# A minibinder against a bacterial Group 1 truncated hemoglobin

The target is a bacterial Group 1 truncated hemoglobin.

Target sequence: MKAATYSGLWLSLCLAVFGVTTLNGCSQTVPKDHLYQQLGSTVGIEKVVDALLVEIEHDPQIVHHFRDTDIARFRKLLIEQLCELSGGPCKYTGASMQESHTGFKITQADFDNLVRHLMKAMTEQNISIAAQNQLLGLLAPMYGDVVYR

Starting binder sequence: MKYTEDELLKIENEFIILIYKELGDAQHRGGGRLTEADLRRAKRKILRELEAKREEKGYDPDDYRFLLNQVEADIQEAYRKLLEKQRAAQ

Here is the predicted structure of the unmutated complex.
């Protein structure tokens, strides 16, 4: 598994070296603009993903892409992905986005719809618009891995 | 009228999506390669859409300058990220 995790790998290394060795029993200080915390940490990310799954379930334009999907596994992997991308402590354990979407024939309109559902889910969970923009900037580069497969 | 920062950030969100679609589509048409000419064509289209949004919403000069600066930075960042992905795939 050799993912192109350039940004995530560098952040993980810096956190491990910088923050672990000097605590006096208090929680490590995480920068206020750390996206993981702005998403509500693991609990917040779980709520966002659960809200997104509800949005997908009720969208007839995209729900067919999920008919053979193990929803529990999809939920787990998406939580891992958002947690890792946002700088959290998780590691994504699934296949690459290209491998995961080969043969699904996701259209540009489907991608737009999925993004809108995700942003609606984040808004419902009171995630700030600034945090939503930051997360979108991390997810949007995956467009070509998803749509042209 | 002056918009709040959150209102302007919501518009920037729409442009982030558009940017990656335009550059991603260009990269796909180029067989995985993304060129400076692709960037220039995408930038012209994106900034024309931003000007149309200005006409629709009536942004004052300060609000429009904020959006323009953000969107231009977003375009350059997207180009850099997609080129890095391109090189990693070689």
């Amino acid at each position: 598994m050799k993912a192109a995790t350039y940004s995530g790998l560098w952040l993980s290394l810096c956190l491990a070296v910088f923050g672990v060795t000097t605590l006096n029993g208090c929680s490590q200080t995480v920068p206020k603009d750390h996206l993981y915390q702005q998403l509500g940490s693991t609990v917040g990310i779980e709520k966002v993903v659960d809200a997104l799954l509800v949005e997908i379930e009720h969208d007839p334009q995209i729900v067919h892409h999920f008919r053979d999907t193990d929803i529990a596994r999809f939920r787990k992997l998406l939580i891992e992905q958002l947690c890792e991308l946002s700088g959290g402590p998780c590691k994504y354990t699934g296949a690459s986005m290209q491998e995961s979407h080969t043969g699904f024939k996701i259209t540009q309109a489907d991608f737009d719809n999925l993004v809108r559902h995700l942003m609606k889910a984040m808004t419902e969970q009171n995630i700030s618009i600034a945090a939503q923009n930051q997360l979108l900037g991390l997810l949007a580069p995956m467009y070509g891995d998803v749509v042209y497969r | 009228m002056k918009y709040t920062e959150d209102e302007l950030l919501k518009i920037e969100n729409e442009f982030i999506i558009l940017i990656y679609k335009e550059l991603g589509d260009a990269q796909h048409r180029g067989g995985g390669r993304l060129t400076e000419a692709d960037l220039r064509r995408a930038k012209r289209k994106i900034l024309r859409e931003l000007e149309a949004k200005r006409e629709e919403k009536g942004y004052d000069p300060d609000d429009y300058r904020f959006l323009l600066n953000q969107v231009e930075a977003d375009i350059q960042e997207a180009y850099r990220k997609l080129l890095e992905k391109q090189r990693a795939a070689q």

All structures here are models, and every effect on binding is a computed prediction rather than a laboratory measurement.

## The middle of the binder's first helix

The first candidate, I16→M, is expected to be a weaker binder than the starting design. Both side chains rest against target L136, so the contacts do not explain the decline. Methionine is more flexible and may cost more to hold in place.

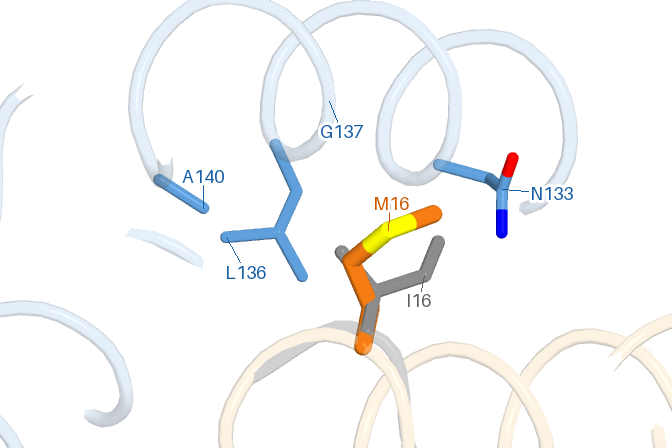
I16→M near target N133, L136 and A140, with the old side chain gray, the new one orange and target residues blue. Here and below, any dashes link polar atoms that lie close in one sampled model; only those that persist from model to model count as bonds in the text.

Y20→K/E84→Y scores far below the starting design. Binder Y20 had covered target A140 and P141, while E84, in the third helix, had no stable contact. The candidate yields no reliable bound structure. A charged lysine may suit that nonpolar patch poorly, but the mutations cannot be separated.

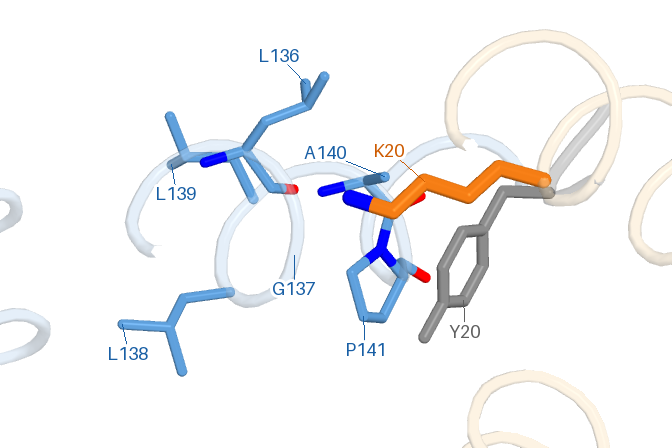
Y20→K, overlaid on the earlier design's pose, near target A140 and P141.

Y20→Q is expected to be a stronger binder and becomes the best design so far. Glutamine gives up target P141, keeps A140 and forms a hydrogen bond to the backbone of L136. That bond may compensate for the lost ring, although contacts also change elsewhere, with binder L9 now reaching target I129.

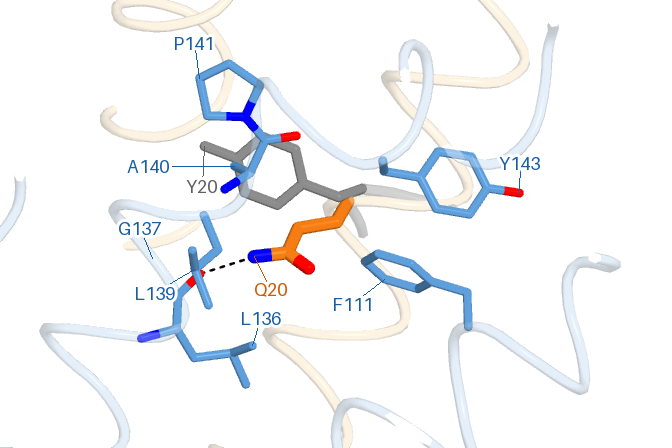
Y20→Q beside target L136, A140 and P141.

## Along the binding face

N13→D/K21→R/H28→K scores far below the best design so far. Along the first helix, N13 had touched target M119, K21 had lain against D112 and Y143, and H28 against Y148. No dependable pose emerges, so the effect of each new side chain is unknown.

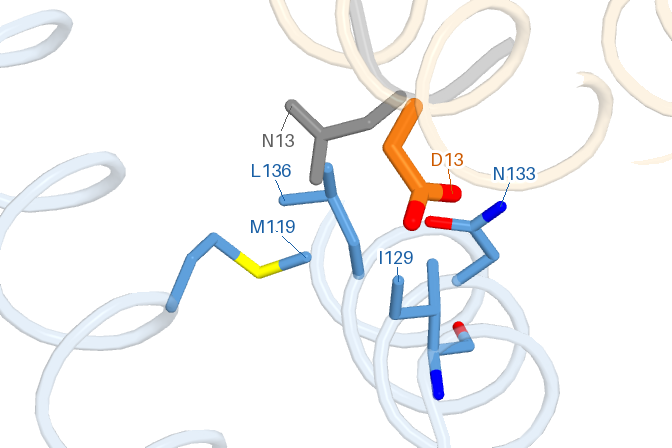
N13→D, superimposed on the earlier design's pose, near target M119 and N133.

L9→D/D25→G/K85→R is expected to be a much weaker binder. Binder L9 had packed against target I129 and A130, D25 had hydrogen-bonded to Q108, Y143 and Y148, and K85, in the third helix, had formed a salt bridge with D145. The model cannot place this candidate with confidence. Charge on a nonpolar patch and the loss of a polar side chain are both plausible causes.

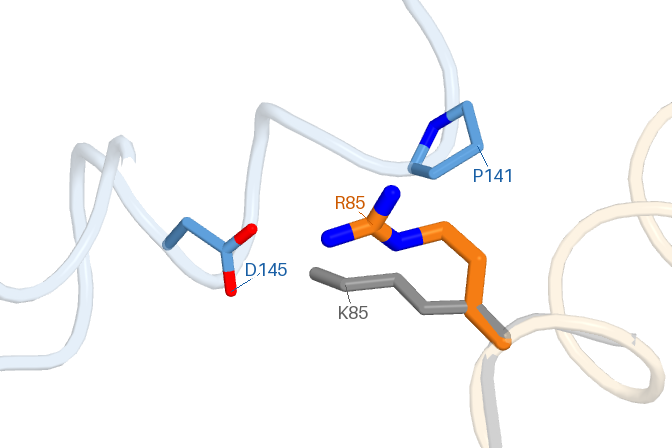
K85→R, laid onto the earlier design's pose, beside target P141 and D145.

E14→P/Q20→Y/A52→R scores above the best design so far and replaces it. The restored tyrosine covers target A140 and P141 again and hydrogen-bonds to the backbone of G137. Binder positions 14 and 52, in the first and second helices, make no lasting target contact before or after. Since glutamine previously outscored tyrosine, these other mutations may matter indirectly, but neither is tested alone.

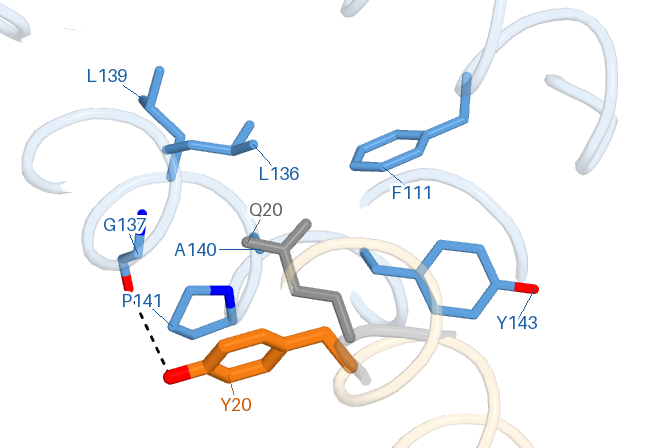
Q20→Y beside target G137, A140 and P141.

## Around target N133 and its neighbors

N13→Q/Y20→F/D25→V scores about level with the best design so far and is not kept. Binder Q13 preserves the hydrogen bond to target N133, adds another to Q132 and touches M119. F20 packs against target G137 and A140 but lacks a hydroxyl for hydrogen bonding, while V25 loses the bonds to Y143 and Y148, only grazing the latter. Gains at position 13 may offset these losses.

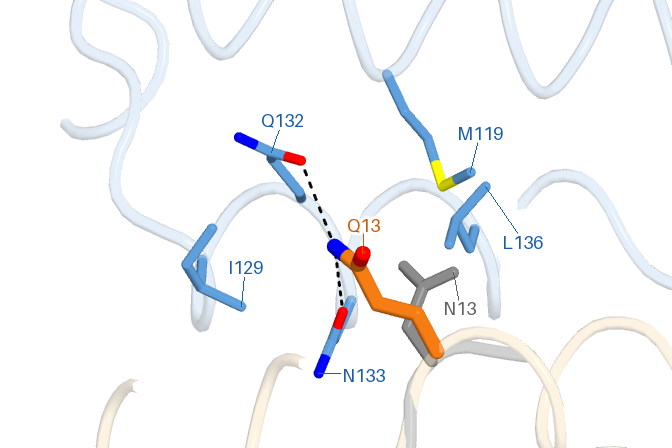
N13→Q among target M119, Q132 and N133.

N13→D, alone this time, is expected to be a much weaker binder. The hydrogen bond to target N133 disappears, the binder shifts, D6 and L9 leave target I129, and L9 also leaves A130. Aspartate resembles asparagine in shape but is charged and cannot donate a side-chain hydrogen bond, which probably matters here. This mutation may also account for the poor score of the earlier candidate that contained it.

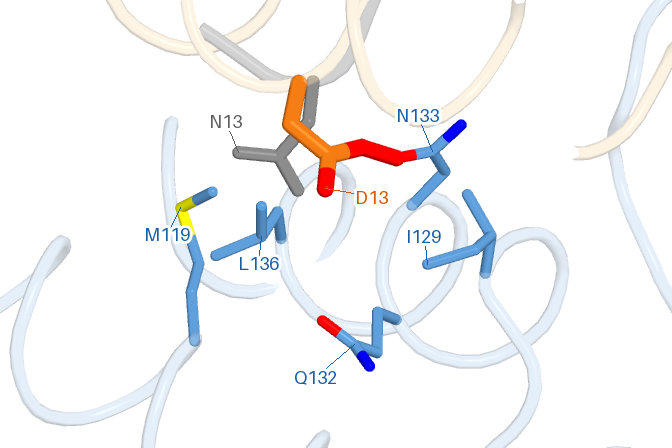
N13→D near target I129 and N133, with the old binder laid onto the new pose.

L9→V/L82→I scores far below the best design so far. Valine still touches target I129, but loses A130 and the backbone hydrogen bond with N133. In the third helix, I82 loses leucine's faint contact with target P141. Binder N13 also lets go of target N133, and I16 of L136, suggesting that the first helix sits less snugly.

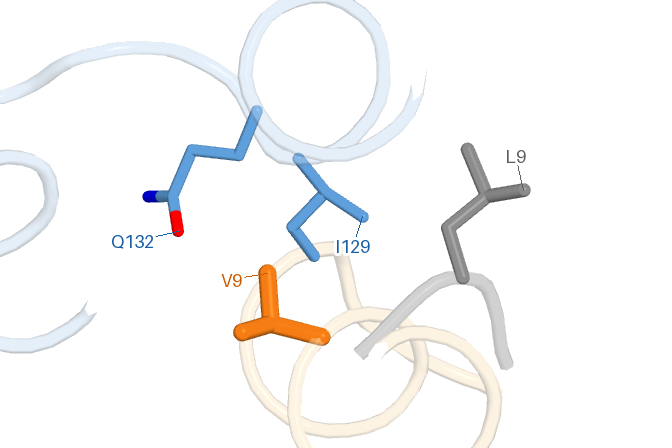
L9→V near target I129 and Q132, with the old binder superimposed on the new pose.

With N13→H/D25→I, a much weaker binder is expected. Histidine keeps the hydrogen bond to target N133 and packs against M119 and L136. Isoleucine touches target Y148 but cannot maintain aspartate's bonds to it and Y143, and binder D6 leaves target I129. Valine at position 25 lost the same bonds in a candidate that held level, so their loss alone may not explain the drop.

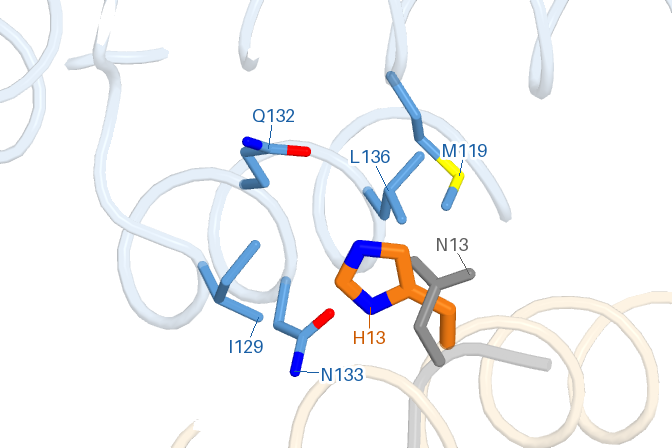
N13→H beside target M119, N133 and L136.

## Position 17 and the periphery

L9→I/I17→T/K21→A scores far below the best design so far. Binder I9 touches target I129 and N133 but, like valine, loses A130 and the backbone hydrogen bond. T17 keeps target V115 and trades nonpolar contact with L136 for a hydrogen bond to D112. A21 lies against target Q108 and Y143 but cannot retain lysine's salt bridge with D112. Any of these losses could contribute.

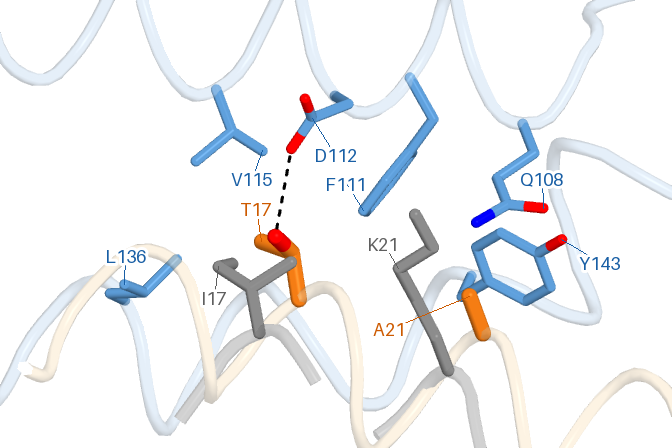
I17→T/K21→A near target D112, V115, L136 and Y143.

Y59→F/Q70→R is expected to be a stronger binder and is carried forward. Neither position 59, in a binder loop, nor position 70, in the third helix, holds a contact with the target before or after. Binder E12 gains a hydrogen bond to target N133, but the contacts do not show how the mutations bring this about.

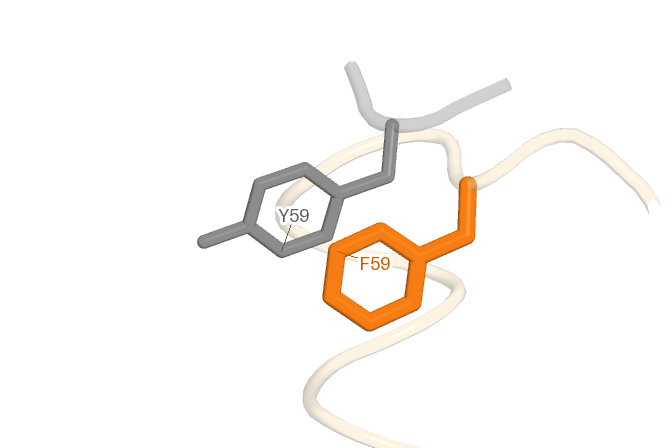
Y59→F, with no target residue close enough to be drawn.

D6→V/I17→Y scores far below the best design so far. In place of isoleucine's contacts with target V115 and L136, tyrosine spreads over F111, D112, V115 and Y143 and hydrogen-bonds to D112. The binder moves, however: V6 no longer touches target I129, and L9 loses I129, A130 and N133. The large ring may lever the helix away, although the valine could also be responsible.

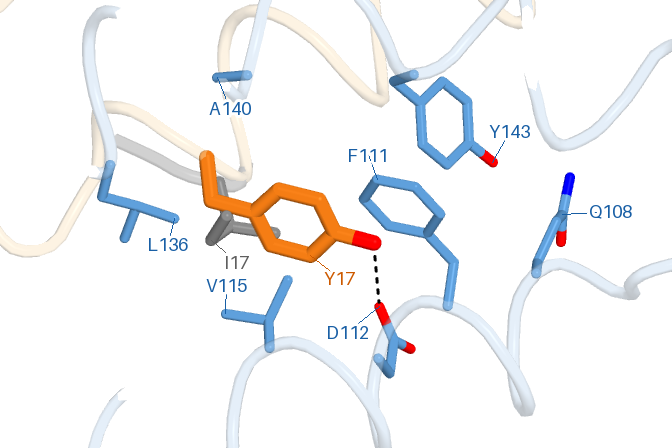
I17→Y among target F111, D112, V115 and Y143.

E84→H scores about the same as the best design so far, which stays in place. Glutamate had no stable partner, and histidine merely brushes target T21, consistent with a peripheral position on the third helix.

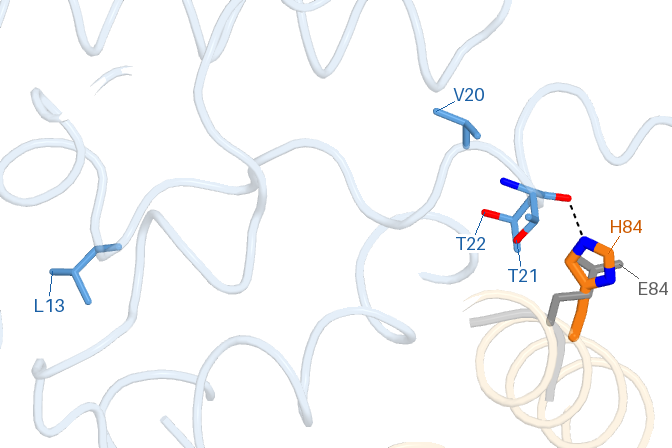
E84→H near target V20, T21 and T22.

D6→E/K10→R/I17→V scores above the best design so far and takes its place. Binder E6 and R10 keep their predecessors' charges and their contact with target I129. V17 retains target V115 and L136 and adds F111, while binder K21 now packs against its salt-bridge partner, D112. A smaller nonpolar residue may let the helix settle closer, but no mutation can be credited individually.

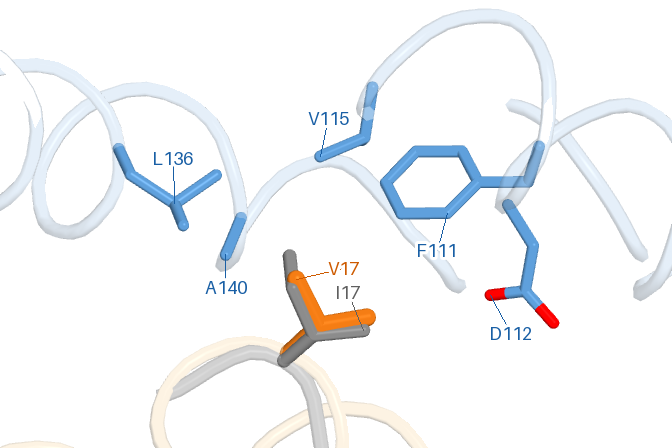
I17→V beside target F111, V115 and L136.

## The polar contacts of the first helix

E12→G/D25→N is expected to be a much weaker binder. Glycine removes the hydrogen bond from binder position 12 to target N133 and may destabilize the helix. N25 still bonds to target Y143 and Y148, but no longer to Q108. Binder L9 also loses target A130 and N133, and V17 loses L136, so the disturbance extends well beyond the mutated sites.

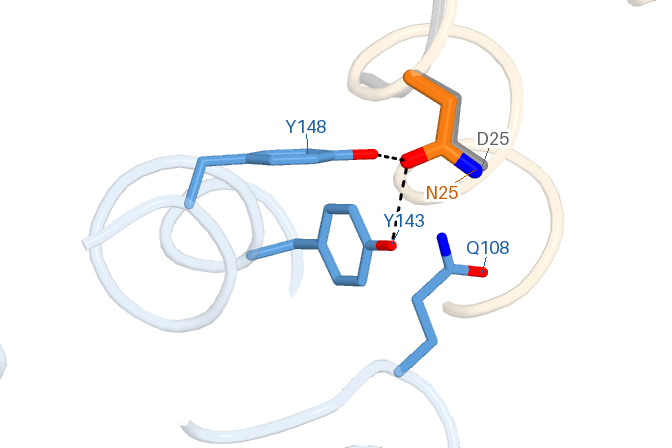
D25→N beside target Q108, Y143 and Y148.

R10→I/I16→H/H28→L scores far below the best design so far. Binder I10 and L28 preserve contact with target I129 and Y148, respectively. H16 stays against target L136, touches G137 and hydrogen-bonds to N133. Yet binder V17 leaves target L136, and K21 loses its salt bridge with D112. The polar ring may fit less well than isoleucine, though the accompanying mutations leave this uncertain.

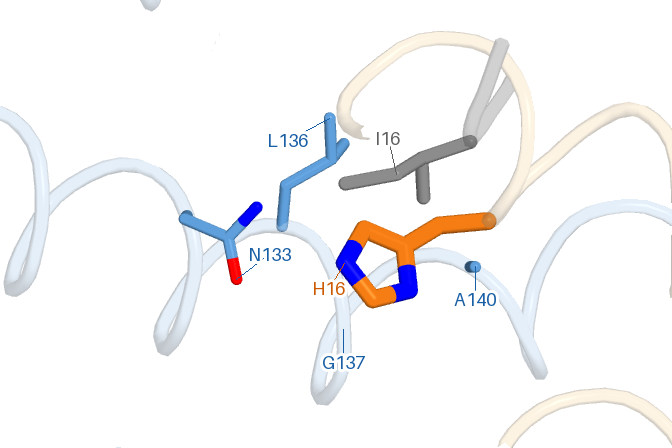
I16→H near target N133, L136 and G137.

## The complete interface

The best design overall is the candidate that introduced D6→E/K10→R/I17→V. It also carries E14→P/A52→R and Y59→F/Q70→R, with position 20 back to tyrosine. It is expected to be a much stronger binder than the starting design, and its interface is modelled with confidence.

Final binder sequence: MKYTEEELLRIENPFIVLIYKELGDAQHRGGGRLTEADLRRAKRKILRELERKREEKGFDPDDYRFLLNRVEADIQEAYRKLLEKQRAAQ

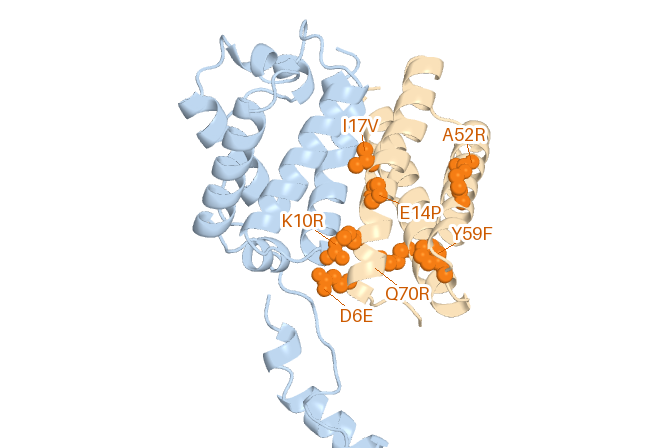
The final complex, with the target pale blue, the binder pale orange and side chains that differ from the start as orange spheres.

The predictions favor a first helix with a well-fitted nonpolar face. Binder L9 covers target I129 and A130, flanked by E6 and R10 against I129. I16 rests on target L136, and a compact nonpolar residue at position 17, valine or isoleucine, meets V115 and L136. Position 20, beside target A140, accommodates tyrosine or glutamine, both able to hydrogen-bond to the target's backbone.

Polar contacts complete the favored interface. Target N133 bonds with binder E12 and with position 13, where the predictions prefer a neutral amide. Binder K21 and K85 supply positive charges for target D112 and D145, and K81 bonds to the backbone of G137. Binder D25 engages target Q108, Y143 and Y148, with H28 also against Y148, although one candidate holds level without that aspartate.

The clearest substitutions to avoid are aspartate at position 13 and methionine at 16, each predicted to weaken binding on its own. Combined mutations also argue, less directly, against replacing L9, placing a bulky or polar residue at 17, putting lysine at 20 or introducing glycine into the first helix. New local contacts appear to be worth little when they come at the cost of the helix's fit elsewhere.